Target, a pyridoxamine 5'-phosphate oxidase family protein from Candidatus Saccharibacteria: MTSDGPLVKVKSLLKEAKHMCIAVVTDDGSPWVVPVVIRHHRGAKLSWVSSVRTVHSRAIEREPRIAITIFLTQHDEWKEVGFYATAIAKKGIPMPGGYATYTATIERAWYNGQEHKKTEIAIENL

Starting design, a 67-residue minibinder: NEKIEKIIEYSQNVKEYAQGVIKLLKELKAESSSKKRKQLMEYILNGLELIRDKSEDMIELMKELMQ

Modelled complex:
């Protein structure tokens, strides 16, 4: 059990996690959720690399608003904690093989800890 | 060691990012549409920011190794 505040816990989670799940809105308005590998994190920005042809890549080009969650699965379940965010995703530079970078700029973020209460994190402190 | 392996990995990422930036800069030189030029410039800026950030990460890792 750590005595660190939510911001410290969020920064630790972001350094440890290899994946994030992004929720996008497809053409028919349906939700779609996929795991992506976190390629880069700095401040309020998270980046990954995906094929431009995937469902989530095409969805982002039409509807850039996404939601993000990050959590770790190797901890005790009574300490199930997570990071939640809303973000704007944008396609970036081309990569070999029909891939591109994508960057999510976080607009609002929360940490949900042991008390099952979401605490909003000031994104300027990320 | 582990930090050296990370610096190698990040250097390879920067190489890939730079190649993408160069490709888009060449497209920008040939593009006459005001809207498409603005979009290309936004993509290029994002790529340059990734390069900057990864370079900062590598510098920090190197400083840790030098201690």
């Amino acid at each position: 059990m750590t005595s660190d505040g939510p911001l410290v816990k969020v920064k630790s989670l972001l350094k440890e996690a290899k994946h994030m799940c992004i929720a996008v809105v497809t053409d028919d308005g349906s939700p779609w959720v996929v795991p992506v590998v976190i390629r880069h994190h700095r401040g309020a920005k998270l980046s990954w690399v995906s094929s431009v042809r995937t469902v989530h890549s095409r969805a982002i080009e039409r509807e850039p608003r996404i939601a993000i969650t990050i959590f770790l699965t190797q901890h005790d379940e009574w300490k199930e904690v997570g990071f939640y965010a809303t973000a704007i995703a944008k396609k970036g530079i081309p990569m070999p093989g029909g891939y591109a970078t994508y960057t999510a700029t976080i607009e609002r973020a929360w940490y949900n800890g042991q008390e099952h209460k979401k605490t909003e994190i000031a994104i300027e402190n990320l | 060691n582990e930090k050296i392996e990370k610096i190698i990995e990040y250097s390879q990422n920067v190489k890939e990012y730079a190649q993408g930036v160069i490709k888009l800069l060449k497209e920008l030189k040939a593009e006459s549409s005001s809207k498409k030029r603005k979009q290309l410039m936004e993509y290029i800026l994002n790529g340059l920011e990734l390069i900057r950030d990864k370079s900062e990460d590598m510098i920090e890792l190197m400083k840790e190794l030098m201690q």

The site lies mainly on the target's strands. One side is polar and largely basic, with Arg39, His40, Arg42 and Lys45. The other runs from Lys91 through Gly92, Ile93, Pro94 and Met95 to Pro96, with Thr101 and Thr103 nearby. The binder meets this surface with two helices, and every replacement is made in the binder. All structures and binding outcomes here are computed, not measured. Each trial is compared with the reference, the best design up to that point.

Trial 1 combines Lys54Asn and Asp57Ser in helix 2, where Lys54 hydrogen-bonds to the backbone of target Arg39 and Asp57 forms a salt bridge with target Arg42. The pair is flagged as probably binding more tightly than the start and becomes the reference. Asn54 packs against target His40, Ser57 hydrogen-bonds to it, and binder Tyr10 joins them. Small neutral side chains may suit this histidine, though neither replacement can be credited alone.

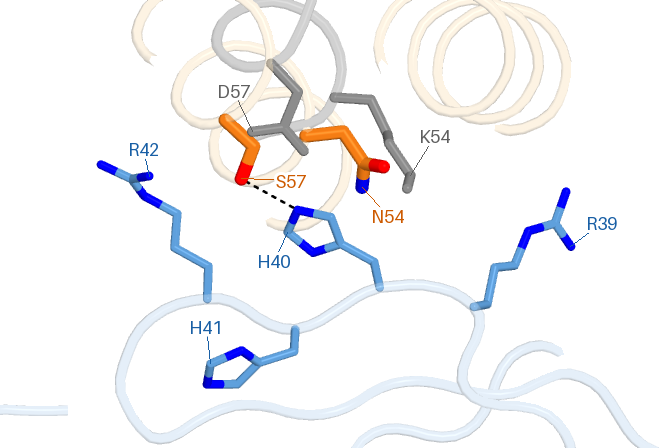
Lys54Asn and Asp57Ser beside target Arg39, His40 and Arg42, with old side chains gray, new ones orange and target residues blue. The close-ups each come from a single predicted structure, whose polar contacts are dashed; only those that persist from model to model count as bonds in the text.

Trial 2 pairs Tyr10Gln with Asn46Gln. Tyr10, in helix 1, rests on target His40, while Asn46, in helix 2, touches target Gly92 and hydrogen-bonds to the Ile93 backbone. The pair produces weaker predicted binding and is dropped. Gln10 hydrogen-bonds to His40, and the longer Gln46 bonds to the backbone of target Lys91 instead. Either the lost ring or the displaced backbone bond could be responsible.

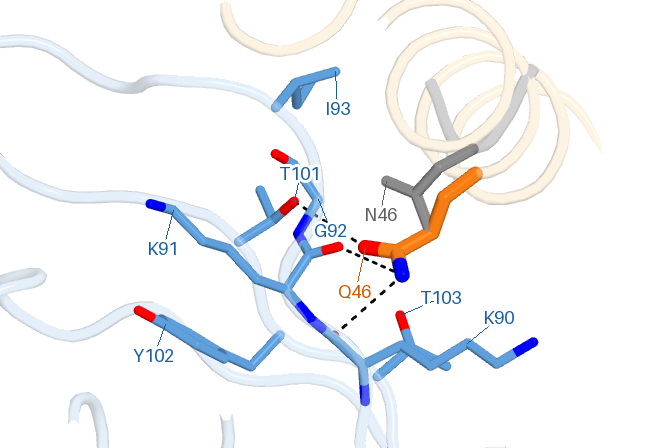
Asn46Gln beside target Lys91, Gly92 and Ile93.

Trial 3 makes Glu16Arg and Glu60Val. Glu16, in helix 1, forms a salt bridge with target Arg39 and packs on Met95, and Glu60, in helix 2, pairs with target Arg42. In predicted binding, the variant is inferior to the reference and is discarded. Arg16 keeps the Met95 contact but brings positive charge close to Arg39, while Val60 only grazes Arg42. Lost attraction and added repulsion are plausible causes.

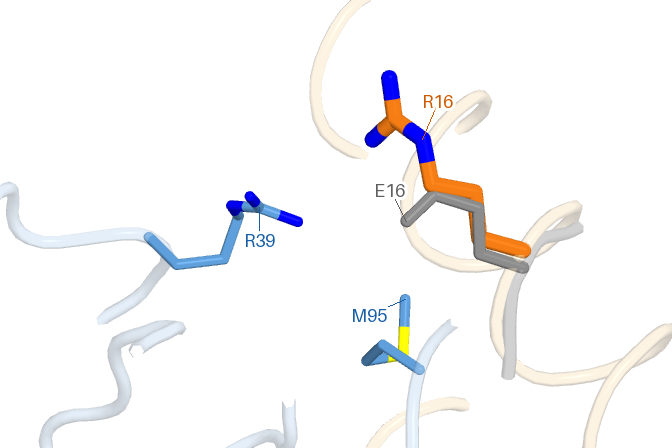
Glu16Arg beside target Arg39 and Met95.

Trial 4 introduces Tyr43Phe and Glu60Gln in helix 2. Tyr43 lies against target Gly92 and Pro94, and Glu60 has its salt bridge to Arg42. In silico, the pair should leave affinity about unchanged, so the reference stays. Phe43 keeps the same packing, and Gln60 makes no lasting contact. Both the tyrosine hydroxyl and this salt bridge seem dispensable.

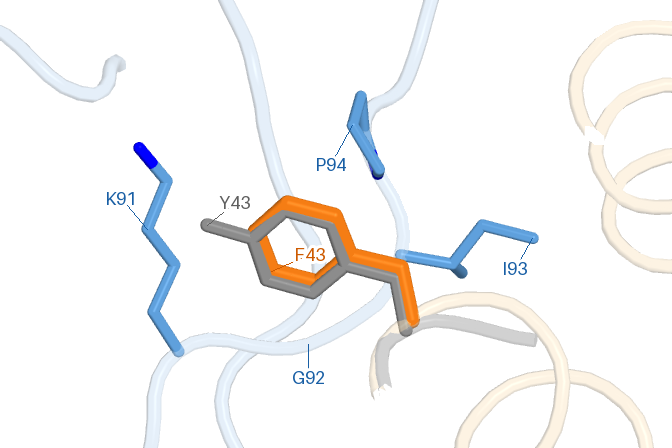
Tyr43Phe beside target Gly92, Ile93 and Pro94.

Trial 5 combines Glu16Gln with Asp53Tyr, replacing the acid paired with target Arg39 and a helix 2 acid paired with target Lys45. In this model, the binder appears worse at binding the target, and neither replacement is kept. Gln16 hydrogen-bonds to Arg39 and still touches Met95, while Tyr53 packs against Lys45. Neutral contacts may be poor substitutes for salt bridges here, although the individual costs are unresolved.

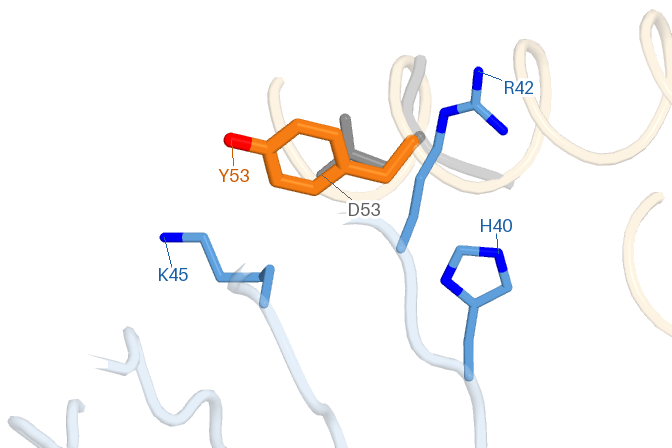
Asp53Tyr beside target His40, Arg42 and Lys45.

Trial 6 tests Asn46Met alone, at the residue that touches target Gly92 and bonds to the Ile93 backbone. The predicted effect on binding is detrimental, and the reference stands. Met46 spreads over target Lys90, Lys91 and Gly92 but loses the hydrogen bond. As with glutamine, a longer side chain seems unable to reproduce the short polar link to Ile93.

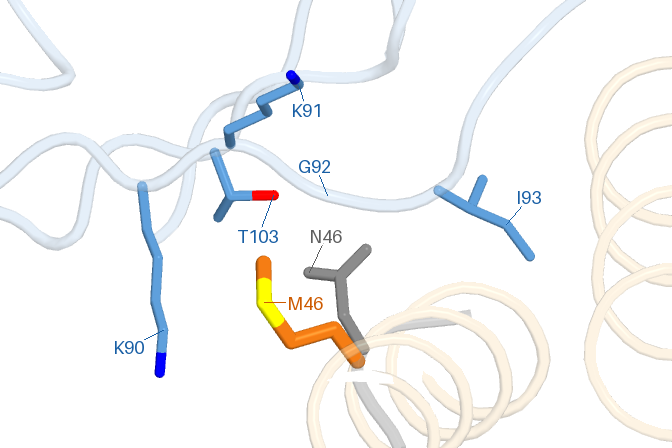
Asn46Met beside target Lys90, Lys91, Gly92 and Ile93.

Trial 7 makes Leu24Gln in helix 1, where the leucine packs on target Ile93. The variant is probably indistinguishable from the reference in computed binding and is not adopted. Gln24 touches Ile93 and Pro94, and binder Asn46 gains hydrogen bonds to target Thr101 and Thr103. These additions bring no evident benefit, but position 24 apparently tolerates a polar side chain.

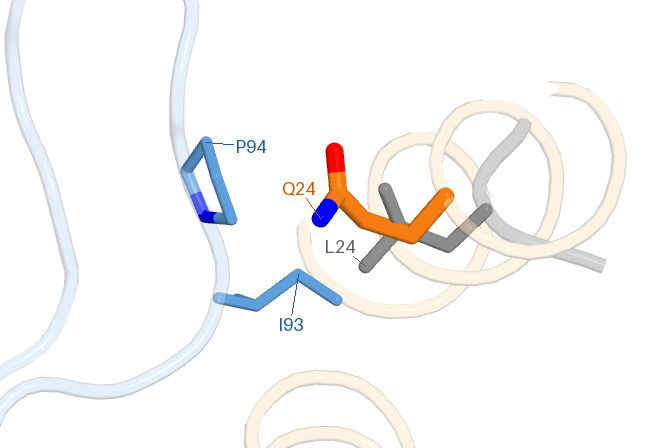
Leu24Gln beside target Ile93 and Pro94.

Trial 8, Glu16Asp, shortens the acid that contacts target Arg39 and Met95. It yields essentially unaltered predicted binding, and glutamate stays. Asp16 preserves both the salt bridge and the packing, suggesting that charge matters more than exact length.

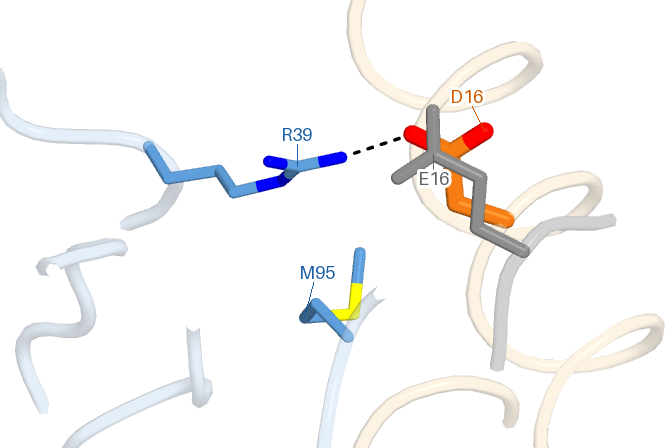
Glu16Asp beside target Arg39 and Met95.

Trial 9 pairs Glu9Asp in helix 1 with Leu40Lys in helix 2. Glu9 only brushes target Arg39, and binder Leu40 has no persistent contact with the target. The pair is predicted to make the binder superior to the reference, and both replacements are carried forward. Neither new residue touches the target consistently, so the contacts do not explain the gain.

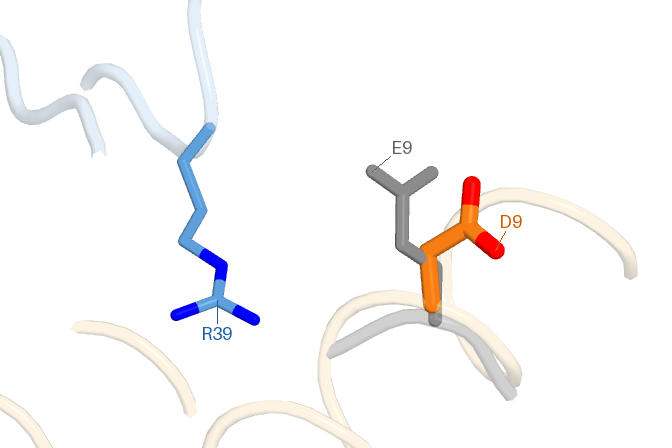
Glu9Asp with target Arg39.

Trial 10 combines Tyr43Leu and Ser57Asp. Tyr43 now covers target Gly92, Ile93 and Pro94, and Ser57 hydrogen-bonds to target His40. In silico, the pair should lower affinity sharply, and it is rejected. Leu43 retains only Gly92. Asp57 keeps the His40 bond and regains its salt bridge to Arg42, while binder Glu60 loses its own. Since phenylalanine is tolerated at 43, the missing ring is a reasonable suspect, but undoing a replacement from trial 1 may also contribute.

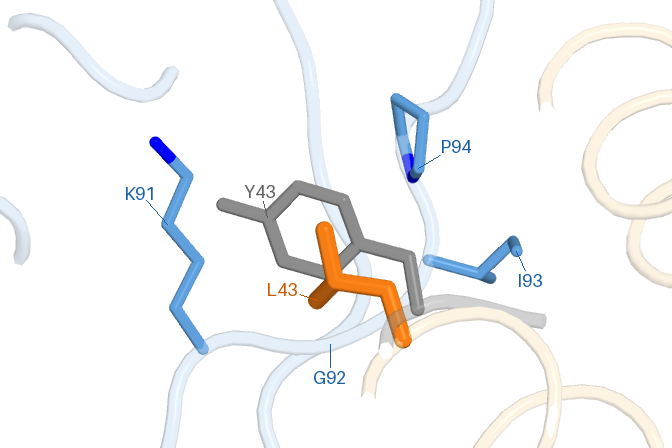
Tyr43Leu beside target Gly92, Ile93 and Pro94.

Trial 11 makes Asp53Ser and Ser57Pro, at the residues bonded to target Lys45 and His40, respectively. In this model, the binder appears far worse at binding, and the pair is dropped. The variant cannot be placed reliably on the target, so its contacts are unknown. Proline lacks the backbone amide hydrogen and may distort helix 2, and losing the acid at 53 could add to the damage.

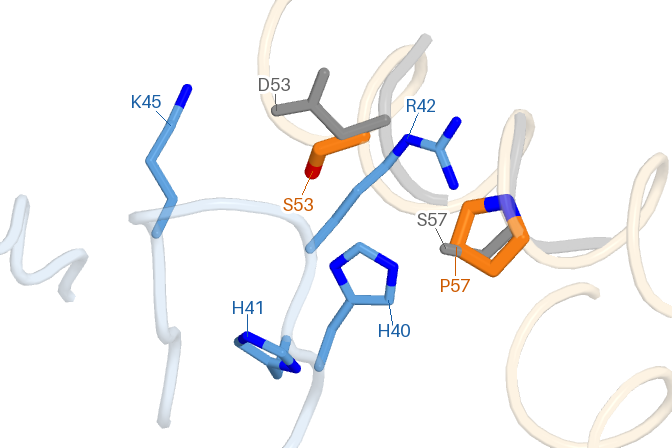
Asp53Ser and Ser57Pro, laid onto the earlier design's pose, beside target His40, Arg42 and Lys45.

Trial 12 introduces Gly20Gln in helix 1, where the glycine makes only glancing contact with target Ile93. The computed effect on binding is favorable, and the variant becomes the reference. Gln20 packs along target Ile93, Pro94, Met95 and Pro96 and hydrogen-bonds to the Pro94 backbone. It probably fills space that glycine leaves empty, with its methylenes against nonpolar residues and its amide satisfying a backbone carbonyl. Glutamine also favors a helix more than glycine does.

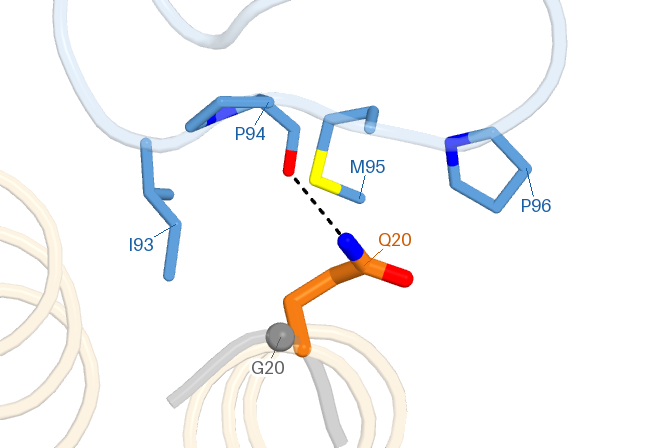
Gly20Gln beside target Ile93, Pro94, Met95 and Pro96.

Trial 13, Glu16Trp, puts a large ring in place of the acid that contacts target Arg39 and Met95. The variant is flagged as probably binding more loosely than the reference and is set aside. Trp16 packs on both residues, but this apparently does not make up for the salt bridge.

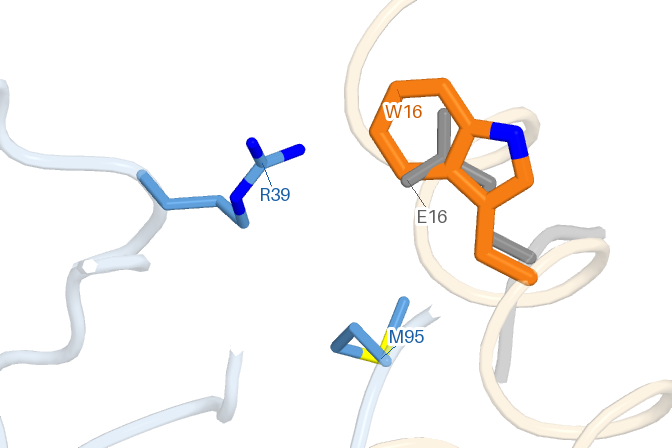
Glu16Trp beside target Arg39 and Met95.

Trial 14 makes Glu16Pro, again replacing the partner of target Arg39 and Met95. It produces weaker predicted binding, so glutamate remains. Pro16 touches only Met95. Binder Asn13 also loses its side-chain hydrogen bond and packing with Arg39, and binder Tyr17 leaves target Ile93, suggesting a disturbance of helix 1 on top of the lost charge.

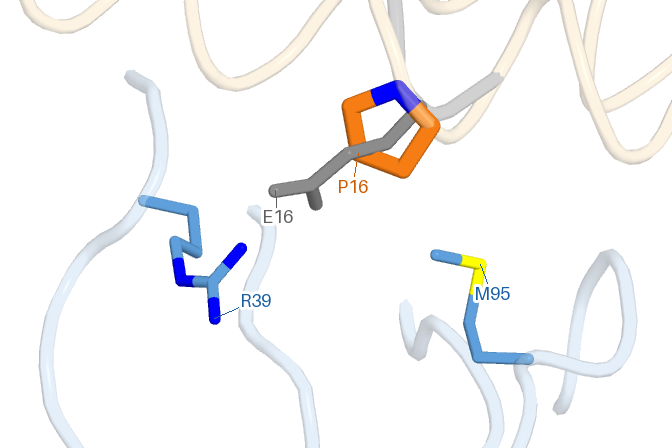
Glu16Pro beside target Arg39 and Met95.

Trial 15 combines Asp9Glu with Glu56Leu. Asp9 has no stable target contact, whereas Glu56, in helix 2, packs against target Arg42 and forms a salt bridge with it. In predicted binding, the variant is on par with the reference and is not kept. Glu9 again grazes Arg39, Leu56 retains the Arg42 packing, and binder Asp53 now touches that arginine too. The salt bridge from 56 seems expendable, perhaps because Glu60 still supplies one.

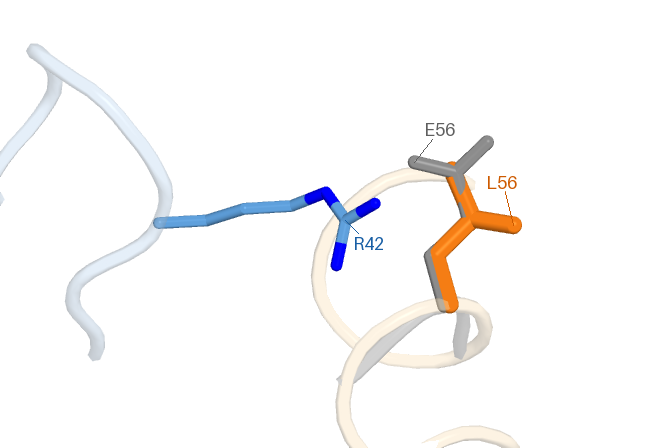
Glu56Leu beside target Arg42.

Trial 16 tests Asn46Asp, at the residue touching target Gly92 and bonded to the Ile93 backbone. In silico, it should not appreciably alter affinity, and asparagine stays. Asp46 keeps both interactions. Taken with the glutamine and methionine variants, this suggests that the position needs a short hydrogen-bonding side chain, whether charged or neutral.

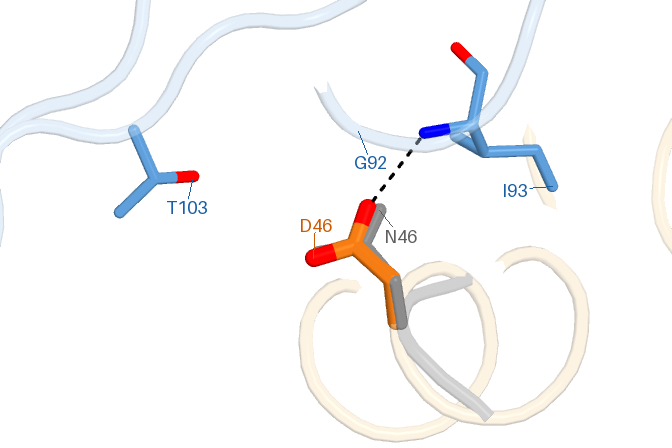
Asn46Asp beside target Gly92 and Ile93.

Trial 17 pairs Tyr10Arg with Tyr43Asn, replacing the rings on target His40 and on Gly92, Ile93 and Pro94. In this model, the binder appears much worse at binding, and the reference is retained. Arg10 hydrogen-bonds to His40, but binder Ser57 no longer does. Asn43 loses Gly92, and binder Tyr17 loses Ile93. Reduced aromatic packing and extra positive charge near a basic surface are both possible causes, and the trial cannot separate them.

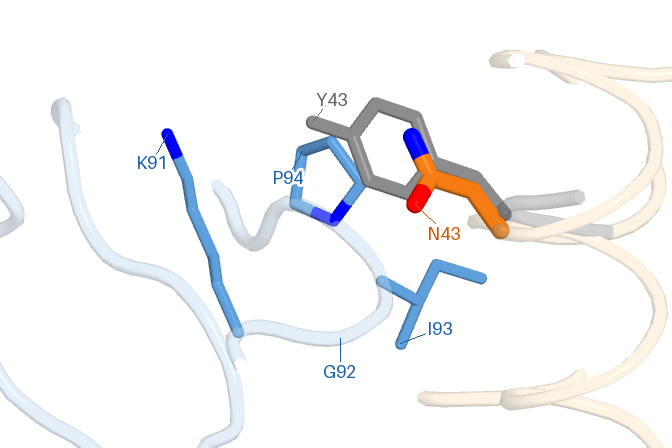
Tyr43Asn beside target Gly92, Ile93 and Pro94.

The best design overall comes from trial 12 and carries Glu9Asp, Gly20Gln, Leu40Lys, Lys54Asn and Asp57Ser. It is predicted to bind far better than the start, with a confidently modelled interface.

Final design: NEKIEKIIDYSQNVKEYAQQVIKLLKELKAESSSKKRKQKMEYILNGLELIRDNSESMIELMKELMQ

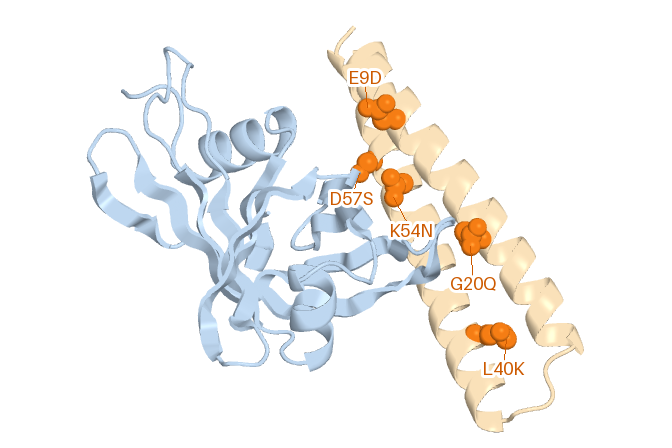
The final complex, with the target pale blue, the binder pale orange and side chains that differ from the start as orange spheres.

Against the target's basic side, the predictions favor an acid at binder position 16, either glutamate or aspartate, to pair with Arg39. They also favor surrounding target His40 with Tyr10, Asn54 and Ser57 and retaining Asp53, although these positions are tested only in pairs. The acids at 56 and 60, facing target Arg42, each appear replaceable while the other remains.

Along the target's stretch from Gly92 to Pro96, the predictions favor packing combined with backbone hydrogen bonds: glutamine at binder position 20, asparagine or aspartate at 46, and probably an aromatic ring at 43. Binder Tyr17 and Leu50 add packing, including on target Thr101, but are never varied. The predictions disfavor neutral or positive residues at 16, longer side chains at 46, and proline within the contacting helices.